# Study questions: substitutions in a minibinder against nucleoside 2-deoxyribosyltransferase

The target is a bacterial nucleoside 2-deoxyribosyltransferase, and the binder is a small protein of 85 residues.

Target sequence: MMIYIAAPLFNDIERSRNHEFTISLEKEDFKVYLPQRDGGLFYEYIEQGFSIQDSRSYIFKKDIEAIDNSDIILCLLDGRVLDEGMCFELGYGFAKGKICIGYKTDHRTQDKFGNNIMIDCALKQIFNNRNELIKYICTLKNDHYAKNTYKDRTLV

Starting binder: SSEEERRELRAAIRKLFEKYGIEAPDVESMSEEDLLRLLNEYMREFVRQANRARAAGDSDRLAAVFDKYPEFRRLRYELEALMAQ

Co-folded model of the target and the binder:
């Protein structure tokens, strides 16, 4: 099973949290696409000397292909305002039938009605504890393999 | 372990150089600082290749750079993460 990390990545704290989450999932034998690692950062590409047009086109293409190839979209929801890129990736993944899961620990930004309706309703579940989220995703992995084995037997 | 991760990363870098036909120094004996410098040198050359390909209208060469550049970037990312430990 492959997991796409949909998260803000605009400062060192955010990128470090994304990395740590990715490592935790990879230790559980998940394949993880981390955009800041596997796709790249726009400003880094510009700093390296790529054209703006090429950088935008290829980052977008890489991230879309990664979502298409993923089973799970993991959305990191912390922050005063939800990340626009994450919201787009969630919407695209939801439309493509991906399992969309949220993670939110920032109590200071919690609205009494939750996040925007389009975001919250697209998410299958929102967790505030990393270990519980990982356990849940592990059950999805086990259920996935069990269903595939059962389908193979019923075809015989 | 961190030491096993570092060995696996060096093996991955060596394999990547072999994949793209790069004649490389002994990756296993280089310092991490020298490896980072080497990766950065190749990645800068790839940027120049992409910009020349764009100027020439050579879409095949441009696409080839965008196939290989992220592979090198990923290994640089992993190396930087280990060096920060």
């Amino acid at each position: 099973m492959m997991i796409y990390i949909a998260a803000p990545l605009f400062n060192d704290i955010e990128r470090s949290r994304n990395h740590e989450f990715t490592i935790s999932l990879e230790k559980e034998d998940f394949k993880v696409y981390l955009p800041q690692r596997d796709g790249g950062l726009f400003y880094e590409y510009i700093e390296q000397g790529f054209s703006i047009q090429d950088s935008r086109s290829y980052i977008f293409k890489k991230d879309i292909e990664a979502i298409d190839n993923s089973d799970i979209i993991l959305c990191l929801l912390d922050g005063r305002v939800l990340d626009e890129g994450m919201c787009f990736e969630l919407g695209y993944g939801f439309a493509k039938g991906k399992i969309c899961i949220g993670y939110k620990t920032d109590h200071r930004t919690q609205d009494k009605f939750g996040n925007n309706i389009m975001i919250d309703c697209a998410l299958k579940q929102i967790f505030n504890n990393r270990n519980e989220l990982i356990k849940y995703i592990c059950t999805l992995k086990n259920d996935h393999y069990a269903k595939n084995t059962y389908k193979d037997r019923t075809l015989v | 372990s961190s030491e096993e991760e570092r060995r696996e990363l060096r093996a991955a870098i060596r394999k990547l150089f072999e994949k793209y036909g790069i004649e490389a120094p002994d990756v296993e004996s280089m310092s991490e600082e020298d490896l980072l410098r080497l990766l950065n040198e190749y990645m800068r050359e790839f940027v120049r290749q992409a910009n020349r390909a764009r100027a020439a209208g050579d879409s095949d060469r441009l696409a080839a750079v965008f196939d290989k550049y992220p592979e090198f970037r990923r290994l640089r990312y992993e190396l930087e993460a280990l060096m920060a430990q």

Every structure and every outcome below is computed, and no experiment has yet tested any of them.

## R76Y

R76 lies in helix 3 of the binder. The starting design is the current lead, and R76Y swaps this arginine for tyrosine. How does the mutant compare?

R76Y is predicted to be strongly damaging, so the current lead stays. In the lead, binder R76 forms a salt bridge with target E44. Tyrosine has no positive charge to offer that acid, which probably accounts for at least part of the loss. The model does not place Y76 reliably, so any new contacts it makes cannot be read.

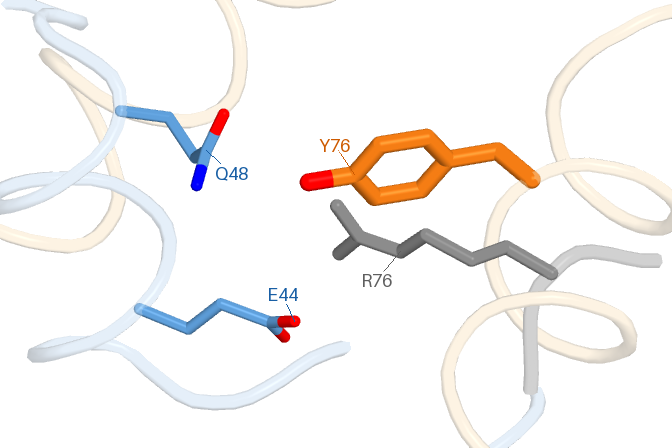
Close-up of R76Y, with the mutant laid onto the earlier design's pose: the old side chain is gray, the new one orange, and target residues E44 and Q48 blue. Each close-up shows one of several predicted models, with close polar atoms joined by dashes; only those that persist from model to model count as bonds in the text.

## R54K

Binder residue R54 sits in helix 2. R54K exchanges one positively charged side chain for another. What does that do to the current lead?

The substitution is predicted to be tolerated, with no real change in either direction, and the lead is kept. Binder R54 forms a salt bridge with target D54, and K54 keeps it while adding an H-bond to target S51. Elsewhere, binder N51 loses its H-bond to the backbone of target G49, and binder L62 no longer packs against target D54. The likely reason for the even result is that the positive charge facing D54 survives.

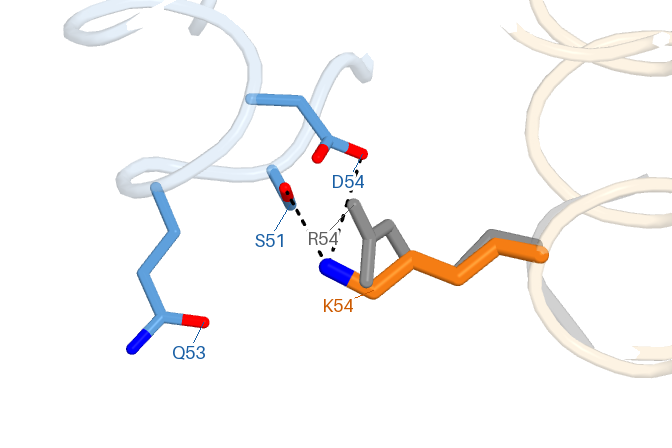
Close-up of R54K with target residues S51, Q53 and D54.

## R73S

At position 73 in helix 3 of the binder, R73S replaces a long, charged arginine with a small, polar serine. Is the mutant better or worse than the current lead?

R73S is predicted to strengthen binding by a large margin, and it becomes the current lead. This may surprise, because R73 looks busy: it forms a salt bridge with target E44, H-bonds to the backbone of target Q36 and R37, and packs against G40 and Y45. S73 keeps only an H-bond to E44.

The binder's pose also shifts. Binder A63 now packs against target Y58, F66 reaches S55, and D67 H-bonds to Y58. In exchange, N51 loses its H-bond to the backbone of G49, and R74 loses its salt bridge with target D38. A smaller side chain may let the helix settle differently, but the contacts alone do not explain so large a gain.

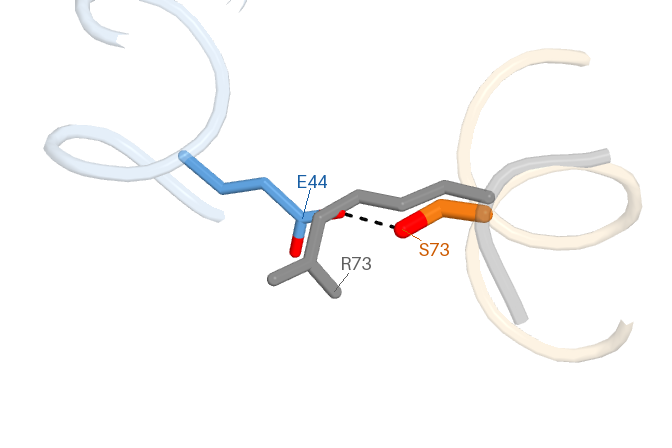
Close-up of R73S, with the old binder laid onto the new pose, and target residue E44.

## R54L/L62V

Two substitutions arrive together here: R54L in helix 2 of the binder and L62V in helix 3. Does the current lead gain or lose from the pair?

Together they are predicted to be strongly damaging, and the lead is unchanged. Before the change, binder R54 forms a salt bridge with target D54 and packs against it, and L62 packs against the same residue. Neither L54 nor V62 is placed confidently in the mutant. Leucine cannot replace the charge that pairs with D54, which is a plausible part of the cause, but nothing here separates the two substitutions.

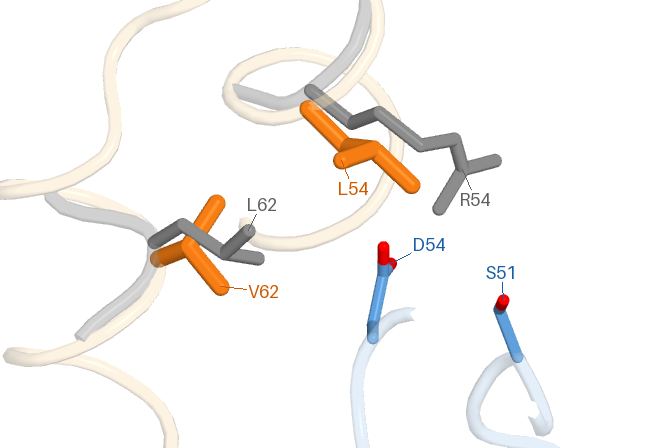
Close-up of R54L and L62V, with the mutant laid onto the earlier design's pose, and target residues S51 and D54.

## P70R

Position 70 lies in helix 3 of the binder, where the current lead has a proline. What follows when P70R puts a long, charged side chain there?

P70R is predicted to be advantageous, and the mutant takes over as the current lead. P70 packs only against target L41. R70 instead H-bonds to the backbone of target R37 and packs against G39, G40, Y45 and Y58. Binder D67 also gains a salt bridge with target K62, and R74 packs against R37 despite their like charges.

There are losses too: A63 no longer packs against Y58, V65 leaves F50, and Y69 gives up an H-bond to Q48. The longer reach of arginine probably explains much of the benefit.

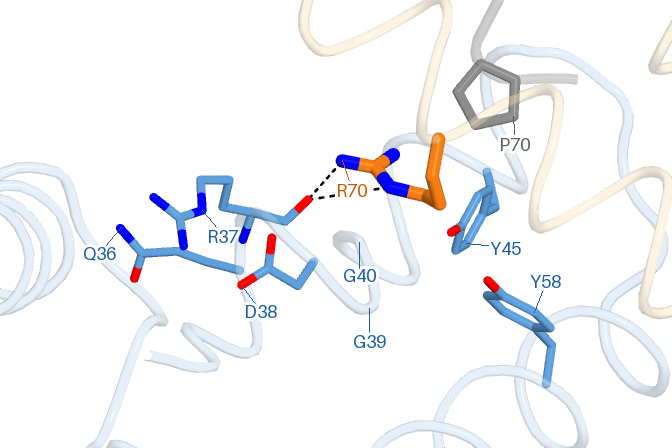
Close-up of P70R with target residues Q36, R37, D38, G39, G40, Y45 and Y58.

## A63G

A63 is a small residue in helix 3 of the binder, and A63G makes it smaller still. Does the current lead notice?

Hardly: the substitution is predicted to be neutral, and the lead stays in place. A63 makes only slight contact with target Y58 and K61, and G63 keeps a slight contact with Y58 alone. With so little touching the target at this position, there is probably little to lose.

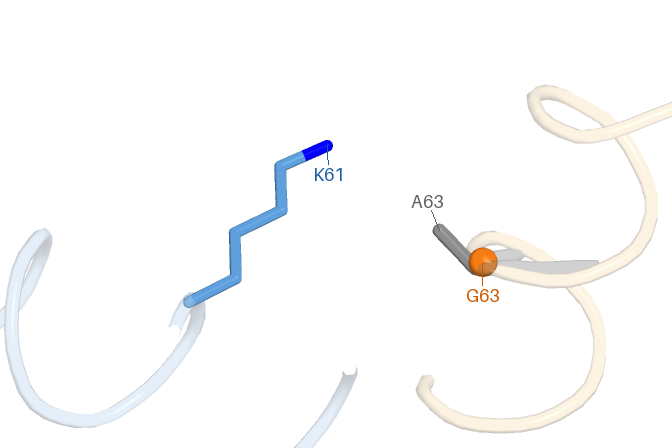
Close-up of A63G with target residue K61.

## R54Q/R70T

This mutant combines R54Q in helix 2 of the binder with R70T in helix 3. Both exchange a charged side chain for a neutral, polar one. How does the pair fare?

The pair is predicted to weaken binding greatly, and the current lead holds. Q54 loses the salt bridge with target D54 and only grazes S51 and D54. T70 H-bonds to target Y45 and Y58, but the H-bond to the backbone of R37 and the packing against G39, G40, Y45 and Y58 are gone. Binder Y77 gains an H-bond to Q36 and packing against R37, evidently without making up the difference. The loss of two positive charges may matter, but this mutant cannot say which substitution costs more.

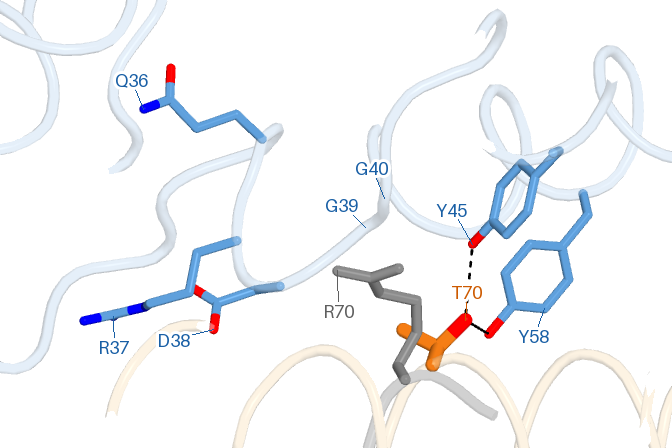
Close-up of R70T with target residues Q36, R37, D38, G39, G40, Y45 and Y58.

## F66K

F66 is an aromatic residue in helix 3 of the binder. F66K puts a positively charged chain in its place. What is the effect on the current lead?

F66K is predicted to be strongly damaging, and the lead does not change. F66 packs against five target residues: Y45, F50, D54, S55 and Y58. The model finds no dependable position for K66. Three of those five neighbors are aromatic, so a charged chain is probably a poor substitute for a greasy ring.

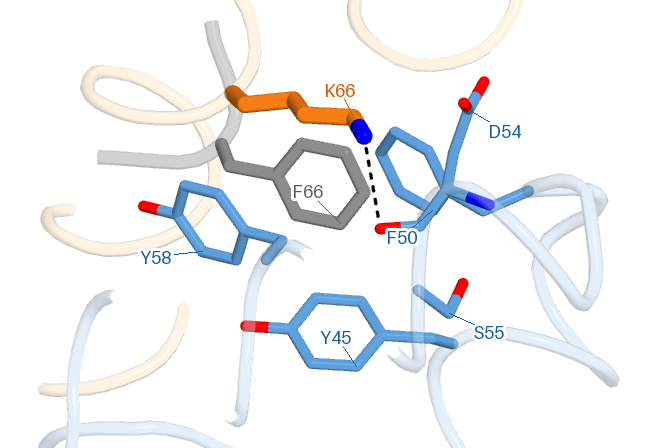
Close-up of F66K with target residues Y45, F50, D54, S55 and Y58.

## R70A

R70A returns to position 70 in helix 3 of the binder, this time changing nothing else. How does alanine compare with the arginine of the current lead?

On its own, this substitution is predicted to be highly damaging, so the arginine stays. A70 only brushes target Y58, whereas R70 H-bonds to the backbone of R37 and packs against G39, G40, Y45 and Y58. New H-bonds from binder Y69 to E44 and from Y77 to Q36, along with packing of Y77 against R37, do not rescue the mutant. Alanine is probably too short and too plain to do arginine's work here.

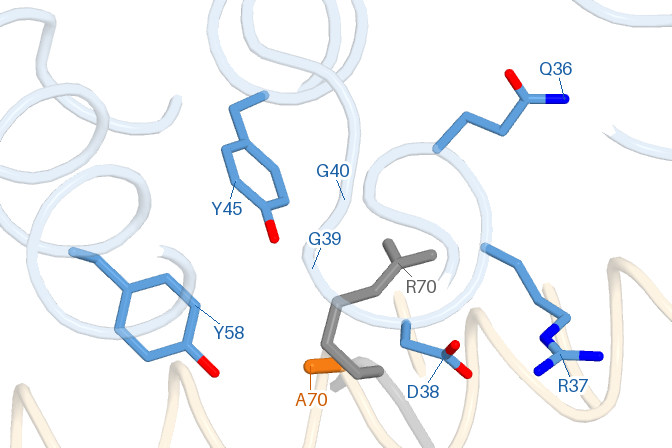
Close-up of R70A with target residues Q36, R37, D38, G39, G40, Y45 and Y58.

## D67T

Binder residue D67, in helix 3, carries a negative charge. D67T keeps a polar side chain but removes the charge. Does that matter?

It does: D67T is predicted to be damaging, though less severely than R70A, and the current lead remains. D67 forms a salt bridge with target K62 and an H-bond to Y58. T67 loses both and touches Y58 only lightly. The missing negative charge opposite K62 is the likely reason.

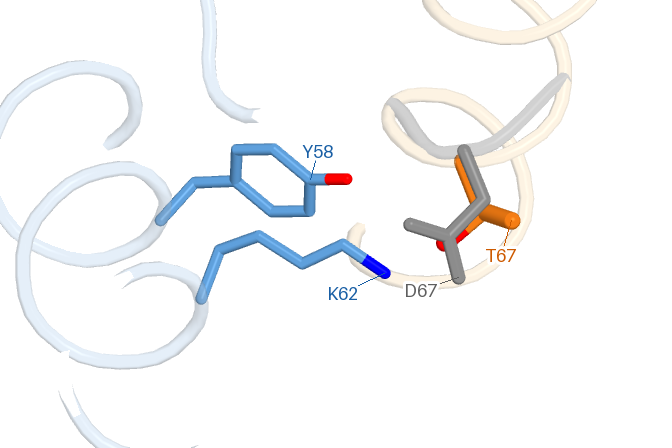
Close-up of D67T with target residues Y58 and K62.

## A50Q

A50 is a small residue in helix 2 of the binder. What happens when A50Q installs a longer, polar side chain?

A50Q is predicted to weaken binding severely, and the current lead survives. The listed contacts change very little: both A50 and Q50 pack against target F50, and the only recorded loss is the packing of binder R54 against D54. Glutamine's extra bulk and polarity may sit poorly beside an aromatic ring, but the contacts do not account for the size of the drop.

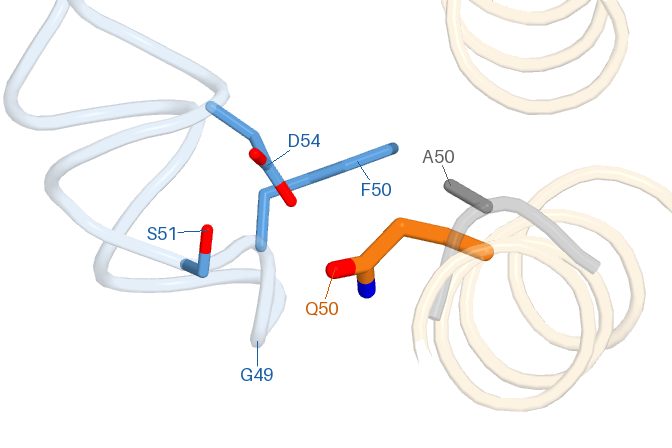
Close-up of A50Q with target residues G49, F50, S51 and D54.

## V47G/L62K

Here V47G trims a side chain in helix 2 of the binder while L62K adds a positive charge in helix 3. What is the combined result?

The pair is predicted to be advantageous, and this mutant becomes the current lead. V47 packs against target Q48, G49 and F50, and G47 barely meets them. Binder K62 still packs against target D54, as L62 does, and adds a salt bridge with it.

Around them, binder F46 now packs against F50 and Y69 against Q48. R70 moves its backbone H-bond from target R37 to D38 and gives up its packing against G40 and Y45. The new charge pairing is a reasonable explanation for the gain, but the two substitutions are never tried apart.

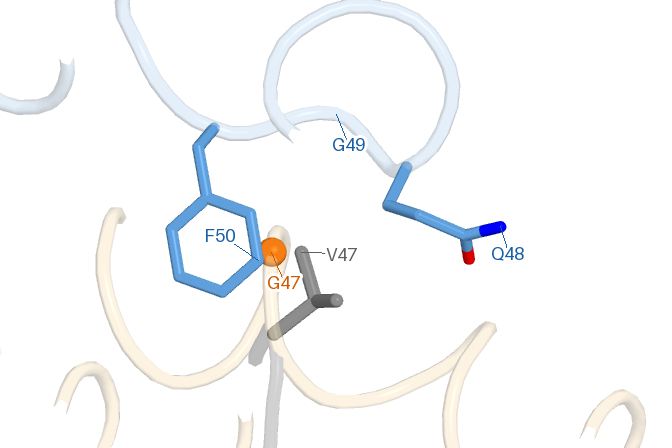
Close-up of V47G with target residues Q48, G49 and F50.

## Y69F

Y69F removes only a hydroxyl group from an aromatic residue in helix 3 of the binder. Does the current lead depend on it?

Apparently not, since the substitution is predicted to be tolerated with no clear change, and the lead is retained. Y69 packs against target Y45, Q48 and F50. F69 keeps all three contacts and adds E44, while binder S73 gains an H-bond to E44. The aromatic ring, which both residues share, probably matters most here.

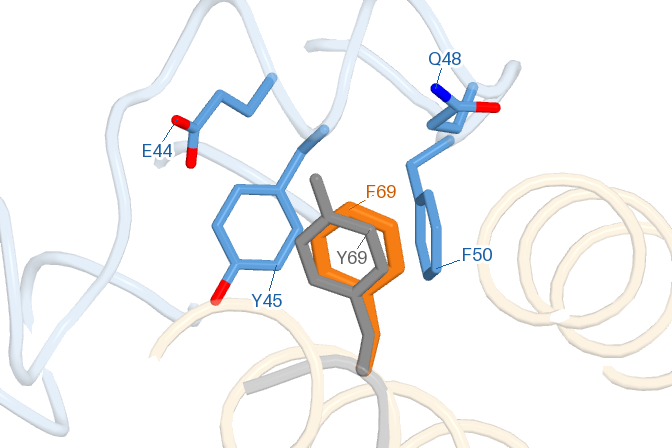
Close-up of Y69F with target residues E44, Y45, Q48 and F50.

## F66M/R76A

Two helix 3 positions of the binder change at once: F66M swaps an aromatic residue for a flexible, greasy one, and R76A removes a charge. Can the current lead absorb both?

No; the combination is predicted to be strongly damaging, and the lead stands. F66 packs against target Y45, F50, D54, S55 and Y58, but M66 keeps only F50. A76 has no lasting contact with the target, so the salt bridge between R76 and E44 is lost. Binder F46 also leaves F50, D67 loses its salt bridge with target K62, and R70 stops packing against D38. Losing both an aromatic ring and a charge fits the result, though their shares cannot be separated.

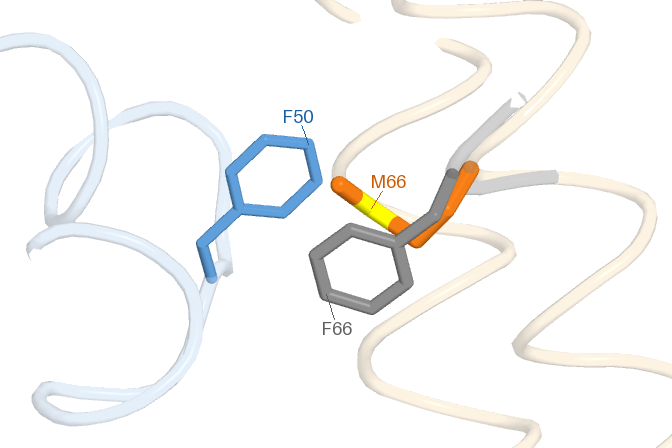
Close-up of F66M, with the old binder laid onto the new pose, and target residue F50.

## M43E

M43 lies in helix 2 of the binder. M43E turns a greasy side chain into a negatively charged one. Where does that leave the current lead?

It leaves the lead where it was: M43E is predicted to be neutral. Both M43 and E43 make only slight contact with target Q48. Other contacts rearrange, as binder R70 H-bonds to the backbone of target R37 and R74 packs against R37. Meanwhile, D67 loses its salt bridge with K62, and R70 loses its packing against D38 and its H-bond to Y58. Position 43 probably has too little contact with the target for its chemistry to count for much.

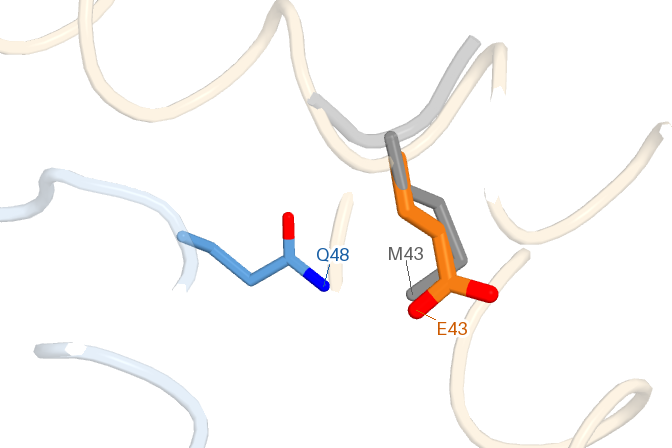
Close-up of M43E with target residue Q48.

## The final design

The V47G/L62K mutant is the overall best. It also carries R73S and P70R, and it is predicted to bind far better than the starting design.

Final binder: SSEEERRELRAAIRKLFEKYGIEAPDVESMSEEDLLRLLNEYMREFGRQANRARAAGDSDRKAAVFDKYREFSRLRYELEALMAQ

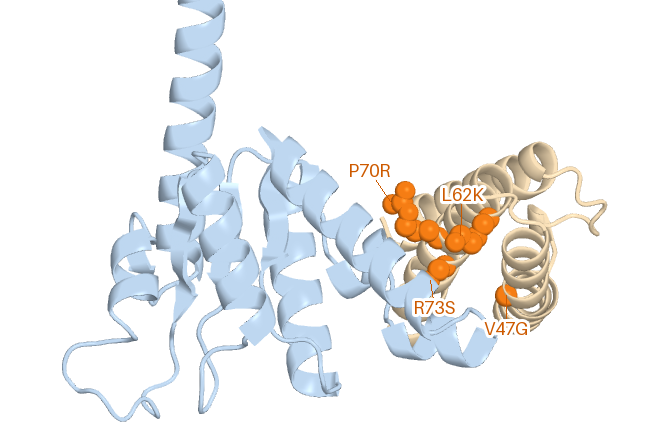
The whole final complex, with the target in pale blue, the binder in pale orange, and the side chains that differ from the start as orange spheres.

## What this target wants from a binder

The predictions favor an aromatic core ringed by matched charges. At the core, binder F66 rests among target Y45, F50 and Y58. Lysine there is strongly damaging, and methionine fails too, although only alongside R76A. Position 69 also suits an aromatic ring, with or without its hydroxyl. Position 50, facing F50, favors small alanine over glutamine.

Around that core, charge should answer charge. Target D54 favors a positive side chain at binder position 54, where arginine and lysine do equally well. Lysine at binder position 62 may help with the same acid, though it arrives together with V47G. Target E44 favors arginine at position 76, and target K62 favors aspartate at position 67.

Position 70 calls for a long arginine: proline is worse, alanine far worse, and threonine also fails in its one trial, paired with R54Q. Position 73 is a caution against simply counting contacts, because a small serine is predicted to beat an arginine that touches much more of the target. Positions 43 and 63 touch the target only lightly, and the one substitution tried at each is neutral.

What to avoid, then, is a charge in the aromatic core, extra polar bulk against F50, and the loss of a charge that already has its partner.